Mutations in a minibinder against a plant ubiquitin-protein ligase

The target is a ubiquitin-protein ligase from Pentapetalae, or possibly one domain of it: MVDEALSILLLVASLPEGINEIGKLSFVQTLVEIIKDGTPKNKECAAALLLVLGSHNSSFILAALQYGSYDHLKEMSTSGTNRARRKANSIFRLISKSQHIG

The starting binder has 82 residues: MSEEERRRREFKYALTLLGIALRLRKALEKLAEKIYKERKINPKLLEKILKIAKRIEKLYKKFRREYKKIVKEEEKKSSSSS

Predicted starting complex, target first:
């Protein structure tokens, strides 16, 4: 069910109004928890959703870092599946872009 | 970690994410009403919104069935514990 829920949220995020409405909701903590202790598939899906949200609004990435996602994303980038590694690396690229202004 | 603990944790995550999806369904339905009232007919967008709403409804029904099973399992444990 977690993977089905994440898939639906990704589909909502594909709509311009959907990504805006998702931005008003507070659930990044749950995504980080899934990245920490979910099944490999659920970790991939949670990272994919975080990437889409963070690409739209960097505040999602900053919130994910405040919830302690960095070490788990790094672990995913080194020892995850090929898809999980690609998602984690894309998130790190977003982190780098947001720090470019600082 | 036990299989039971993993199932409960995943159920908690599913509950949270489904709650988010239900709120988004309400927002999308309001968007569809606004498009209709403002005579901005966009049939592809409306069809996509309706498909998403239908998927959320199906997941909600699936979640309710799983919840009922969990409640029944807890009742059996309480009444037949040794």
């Amino acid at each position: 069910m977690v993977d089905e829920a994440l898939s639906i949220l990704l589909l909502v995020a594909s709509l311009p109004e959907g990504i805006n409405e998702i931005g008003k909701l507070s659930f990044v903590q749950t995504l980080v928890e899934i990245i920490k202790d979910g099944t490999p598939k659920n970790k991939e899906c949670a990272a994919a959703l975080l990437l889409v949200l963070g690409s739209h609004n960097s505040s999602f990435i900053l919130a994910a870092l405040q919830y302690g996602s960095y070490d788990h994303l790094k672990e995913m980038s080194t020892s995850g599946t090929n898809r999980a590694r690609r998602k984690a690396n894309s998130i790190f690229r977003l982190i780098s872009k947001s720090q470019h202004i600082g | 970690m036990s299989e039971e603990e993993r199932r409960r944790r995943e159920f908690k995550y599913a509950l949270t994410l489904l709650g988010i999806a239900l709120r988004l369904r309400k927002a999308l339905e309001k968007l569809a009403e606004k498009i209709y009232k403002e005579r901005k007919i966009n049939p592809k967008l409306l069809e996509k919104i309706l498909k998403i709403a239908k998927r959320i409804e199906k997941l909600y029904k699936k979640f309710r069935r799983e919840y009922k099973k969990i409640v029944k399992e807890e009742e059996k444990k309480s009444s037949s514990s040794s």

The site is a mostly helical surface. Target residues A5, L6, I8, L9, L11 and V12 form a hydrophobic strip, with M1 and E4 at one end and L15, E17 and E21 toward the other. The binder's first helix runs from target D37 past T30 to E17, while its second follows the strip from L15 to M1. All structures and binding outcomes here are predicted rather than measured.

The first design carries Y13W and is expected to be a stronger binder than the start. On the first helix, tyrosine touches target E33 and I34 and hydrogen-bonds to D37. Tryptophan bonds to E33 instead and also lies against V2, T30, I34, D37 and G38, so its larger ring probably covers this patch more fully. The mutation is carried forward.

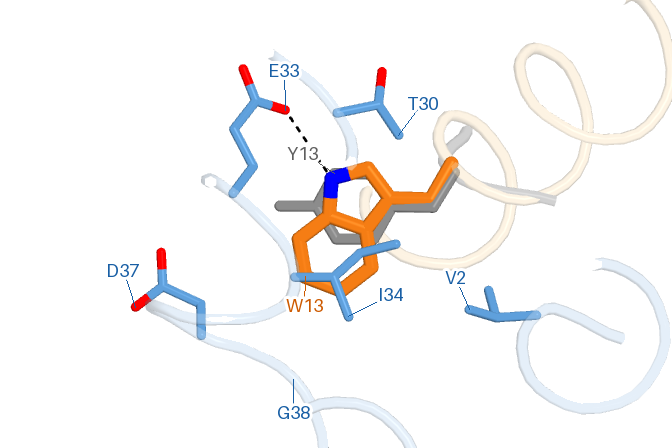
Binder Y13W near target T30, E33, I34 and D37, with the old side chain gray, the new one orange and target residues blue. Here and below, any dashes link polar atoms that lie close in one sampled model; only those that persist from model to model count as bonds in the text.

W13K, at the same position, is expected to give a much weaker binder than the best design so far. Lysine retains only target T30, and binder R9 loses its salt bridge to target D37. Despite the nearby acidic residues, a slender charged chain seems a poor substitute for a broad ring. W13 stays.

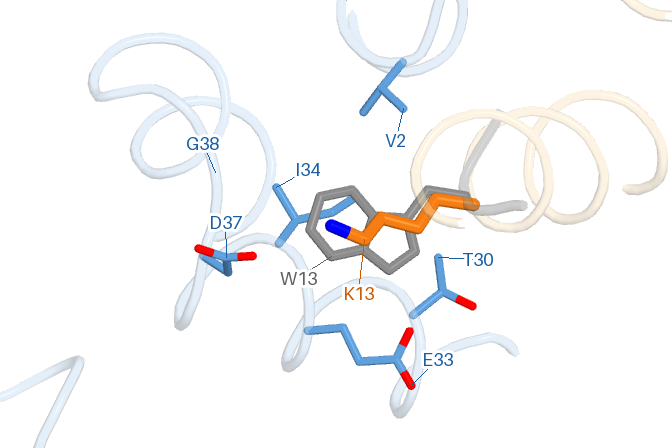
Binder W13K beside target T30, E33, I34 and D37.

With A27M, predicted binding is about the same. Both alanine and methionine meet target E21 from the first helix, so the longer chain finds no new partner. Binder I49 gains target L15 while binder L31 loses target E17, and the mutation is not kept.

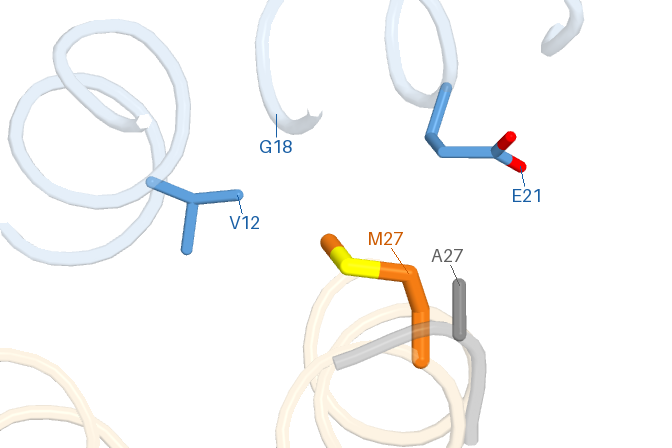
Binder A27M with target V12, G18 and E21.

L17H is expected to make the binder far weaker. Leucine sits midway along the first helix, against target A5, L6, L9 and T30. With histidine the complex cannot be modelled reliably, so its contacts are unknown, although a polar ring plausibly suits this largely nonpolar pocket poorly.

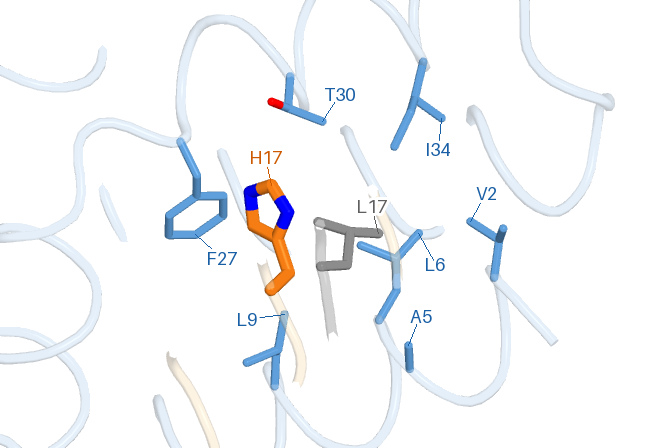
Binder L17H among target A5, L6, L9 and T30.

The L28Y design is predicted to bind much more weakly. Leucine touches target V12, whereas tyrosine reaches V12, L15 and G18 and hydrogen-bonds to the backbone of V12 and G18. Binder K48 meanwhile loses target L15. The added contacts do not explain the result, though the ring may be too bulky here.

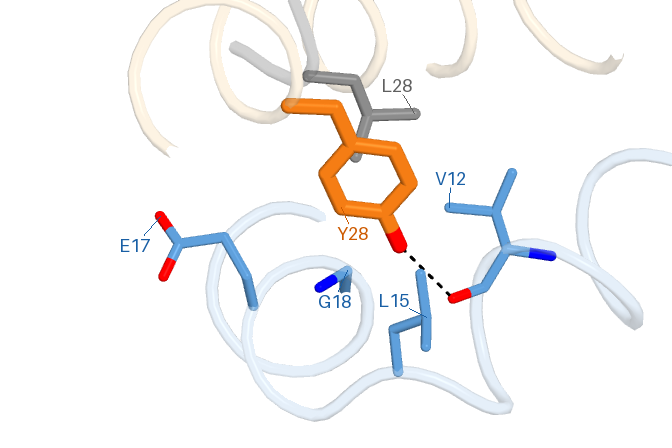
Binder L28Y next to target V12, L15 and G18.

On the second helix, I52K yields what is expected to be a much weaker binder. Isoleucine rests on target L11 and V12, but lysine holds only L11. Binder K48, R55 and L59 lose target L15, I8 and A5, respectively. A charge on the hydrophobic strip probably costs more than a new salt bridge from binder R55 to target E4 returns.

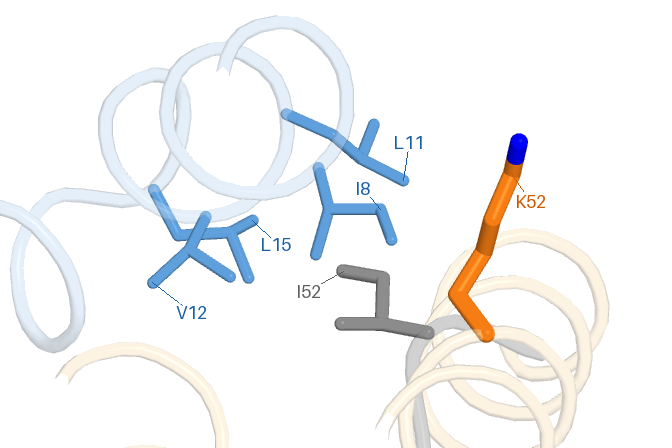
Binder I52K facing target I8, L11, V12 and L15.

One turn along, I56R is also expected to weaken binding greatly. Isoleucine contacts target I8, and the arginine design has no dependable placement on the target. A long, charged side chain is likely hard to accommodate against this nonpolar residue.

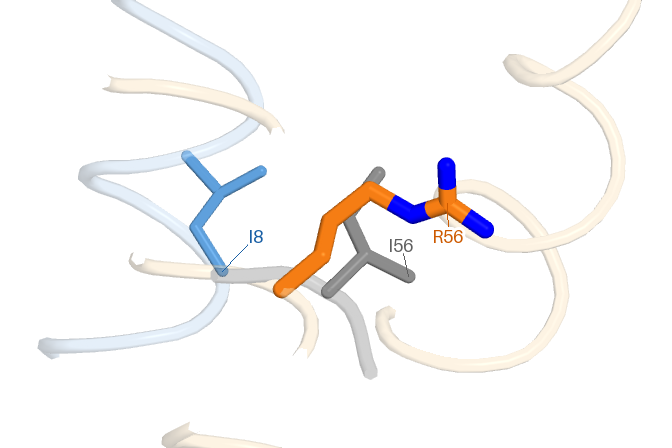
Binder I56R opposite target I8.

E10R leaves expected binding essentially unchanged. Glutamate only grazes target V2 and T39, and arginine does likewise while also brushing N42. Binder L17 loses target T30, but the charge reversal appears too peripheral to matter, and E10 is retained.

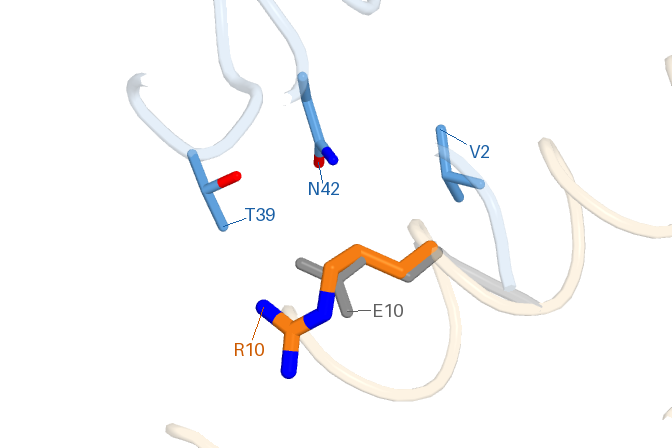
Binder E10R near target V2, T39 and N42.

For L24W, the prediction is a far weaker binder. Leucine on the first helix lies among target V12, E21, I22 and L25, and tryptophan trades L25 for L9. Contacts shift along both helices: some form, but binder I20, I52 and L59 lose target L25, V12 and M1, respectively. The large ring may force the binder to sit differently.

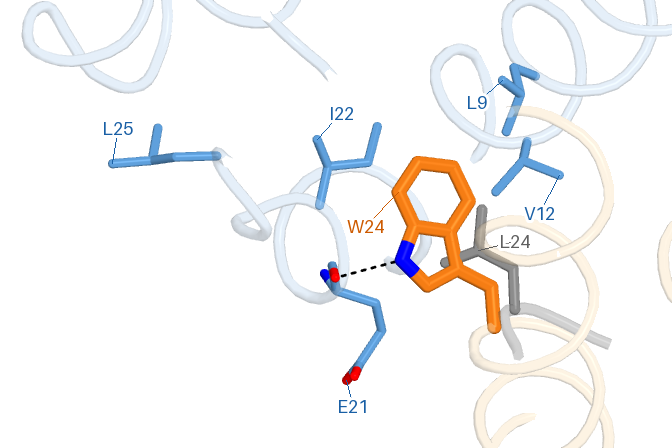
Binder L24W among target L9, V12, E21, I22 and L25.

The L17I design is expected to be a much weaker binder. Isoleucine keeps target A5, L6 and L9 but misses T30, and binder F11, L59 and K62 all lose target M1. Since the two side chains are equal in size and similarly hydrophobic, shape is the likely cause.

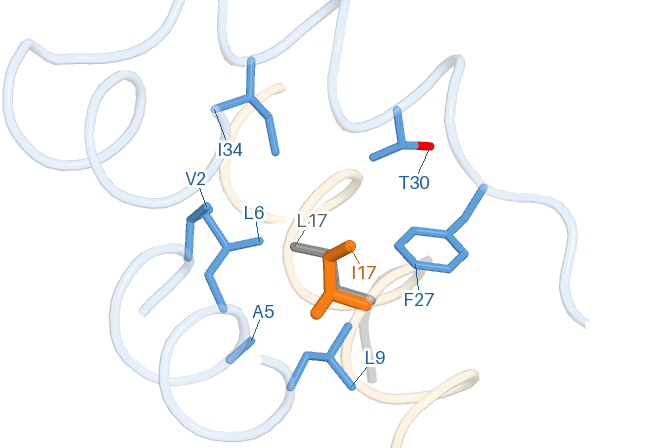
Binder L17I with target A5, L6, L9 and T30.

L17V likewise brings a large drop in predicted binding strength. Valine also holds target A5, L6 and L9 without T30, while binder F11 and L59 lose target M1 and binder I52 loses target V12. Together, the substitutions at position 17 suggest a need for both leucine's nonpolar character and its branching farther from the backbone.

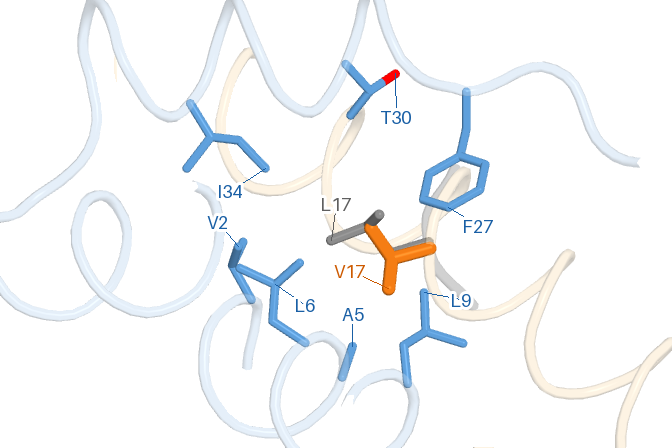
Binder L17V beside target A5, L6, L9 and T30.

With E4I, near its own N-terminus, the binder is expected to be neither stronger nor weaker. Neither side chain makes lasting contact with the target, so the added hydrophobic surface presumably goes unused. The mutation is dropped.

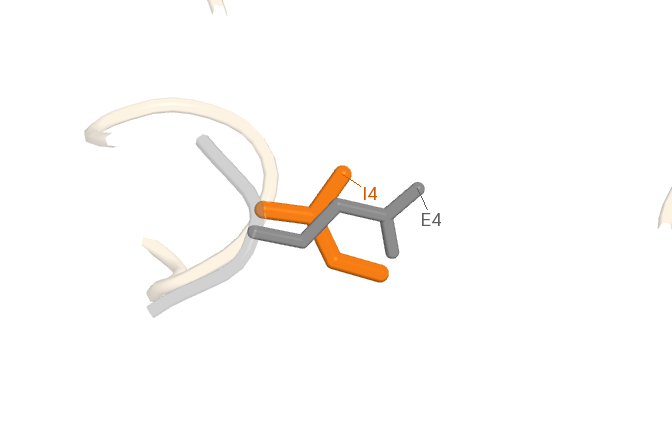
Binder E4I, with no target residue close enough to be drawn.

I52Y is predicted to produce a much weaker binder. Tyrosine keeps target L11 but exchanges V12 for I8. Binder L18 and I49 gain contacts, while binder K48, R55 and L59 lose target L15, I8 and M1, respectively. Both lysine and tyrosine give up V12, which suggests that a compact aliphatic side chain fits here best.

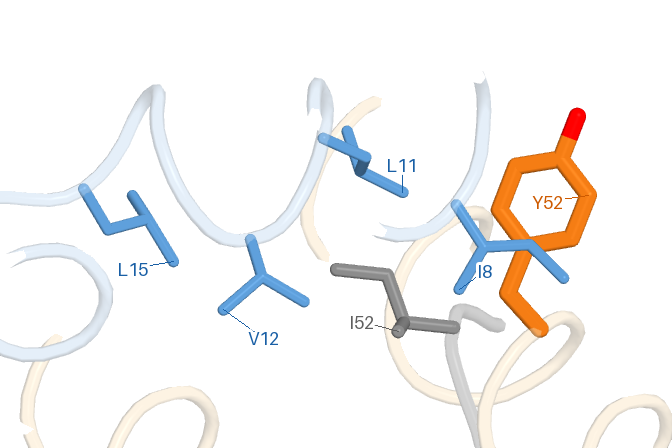
Binder I52Y facing target I8, L11, V12 and L15.

The R55I design is expected to be a weaker binder. From the second helix, arginine hydrogen-bonds to target S7 and lies along I8 and L11, whereas isoleucine touches only I8. Binder F11 and L59 also lose target M1. Arginine probably suits this edge of the strip by combining a long nonpolar stem with a polar tip.

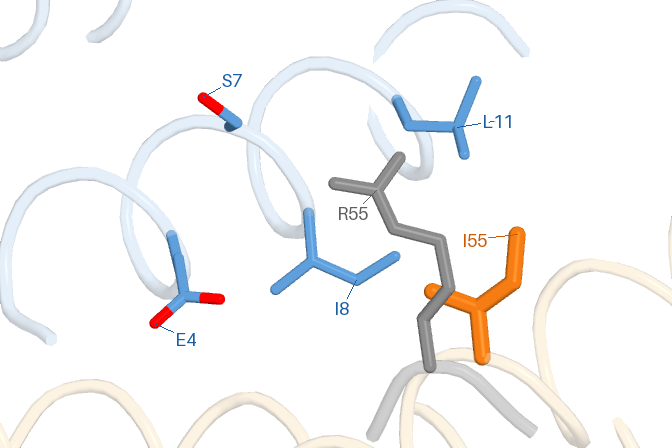
Binder R55I near target E4, S7, I8 and L11.

W13L is expected to leave the binder far weaker than the best design so far. No trustworthy model of the complex emerges to compare with tryptophan's spread from target V2 to G38. Taken with lysine and tyrosine, the result suggests that this position favors a large aromatic ring over hydrophobicity alone.

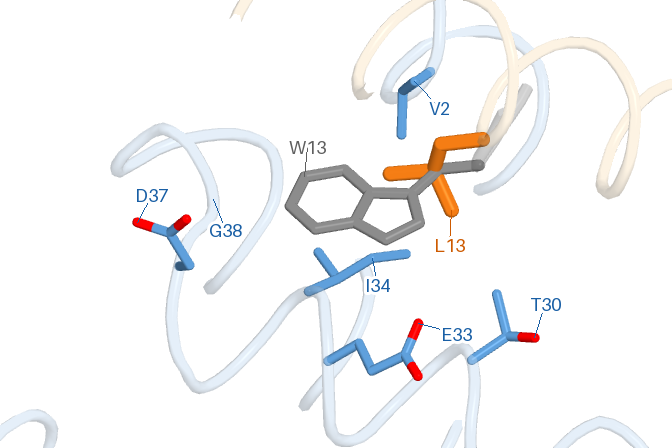
Binder W13L with target V2, T30, E33, I34, D37 and G38.

With L59N, a much weaker binder is predicted. Leucine on the second helix spans target M1, E4, A5 and I8, but asparagine reaches only I8. The polar amide probably leaves this patch poorly covered, and new contacts from binder L18 and I52 do not appear to compensate.

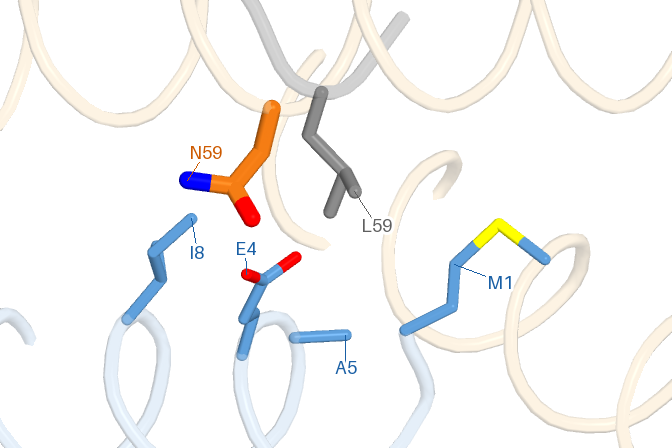
Binder L59N among target M1, E4, A5 and I8.

I56P sharply weakens expected binding. Proline still touches target I8, as isoleucine does, but binder L59 loses target M1 and A5 and binder K62 loses M1, while the first helix gains contacts. Proline probably distorts the second helix. Considered with arginine, it points to a need for a nonpolar residue that is also compatible with a helix.

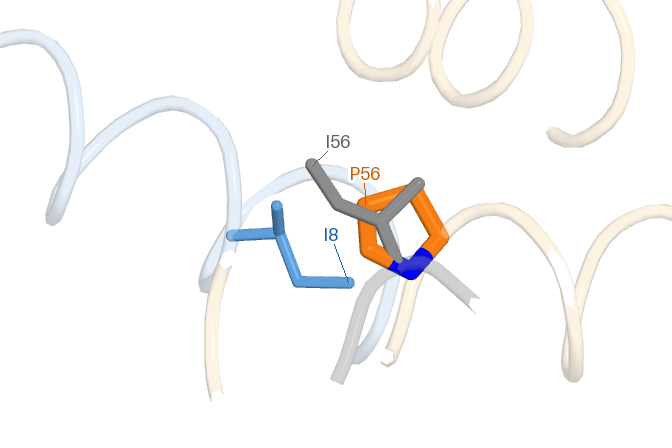
Binder I56P opposite target I8.

The A21L design is expected to be a stronger binder than the best design so far. Alanine on the first helix scarcely reaches target I8 and L9, whereas leucine settles against both and against A5, apparently filling a gap over the strip. Binder R9 adds a hydrogen bond to the backbone of target D37, although binder A14 and L17 lose target M1 and L9, respectively. The mutation is kept.

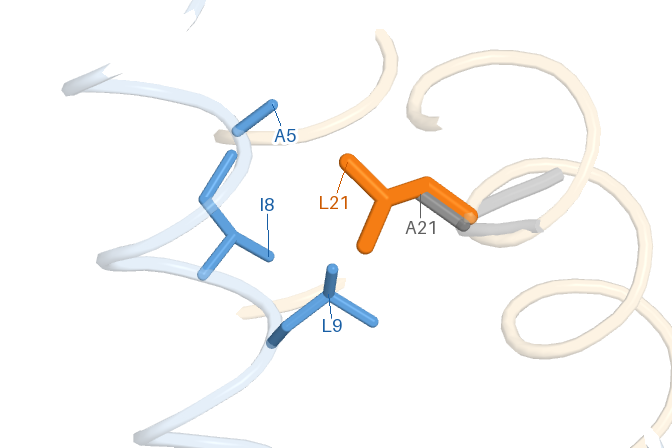
Binder A21L next to target A5, I8 and L9.

The best design overall combines Y13W and A21L, has a confidently modelled interface and is expected to be a stronger binder than the start: MSEEERRRREFKWALTLLGILLRLRKALEKLAEKIYKERKINPKLLEKILKIAKRIEKLYKKFRREYKKIVKEEEKKSSSSS

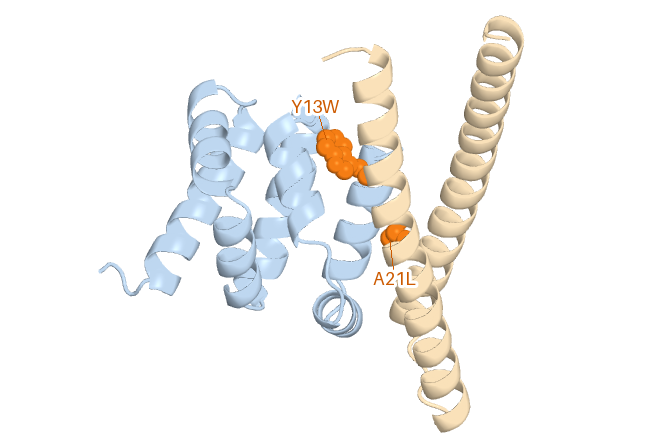
The final complex, with the target pale blue, the binder pale orange and the side chains that differ from the start as orange spheres.

The predictions favor a binder that covers the target's hydrophobic strip with closely fitting aliphatic side chains: leucine at binder positions 17, 21, 24, 28 and 59, and isoleucine at 52 and 56. At position 13 they favor tryptophan, which covers the patch around target I34 and hydrogen-bonds to E33. Long basic residues line the edges, where arginine is preferred to isoleucine at 55. Binder R9 and K62 form modelled salt bridges to target D37 and E4, respectively, though neither is varied here.

The predictions disfavor charged or polar side chains on the strip, proline at 56, branching next to the backbone at 17, and aromatic rings at 24, 28 or 52. Extra bulk is favored at 13 and 21, where it reaches more of the target, while the changes tried at peripheral binder positions 4, 10 and 27 make little predicted difference.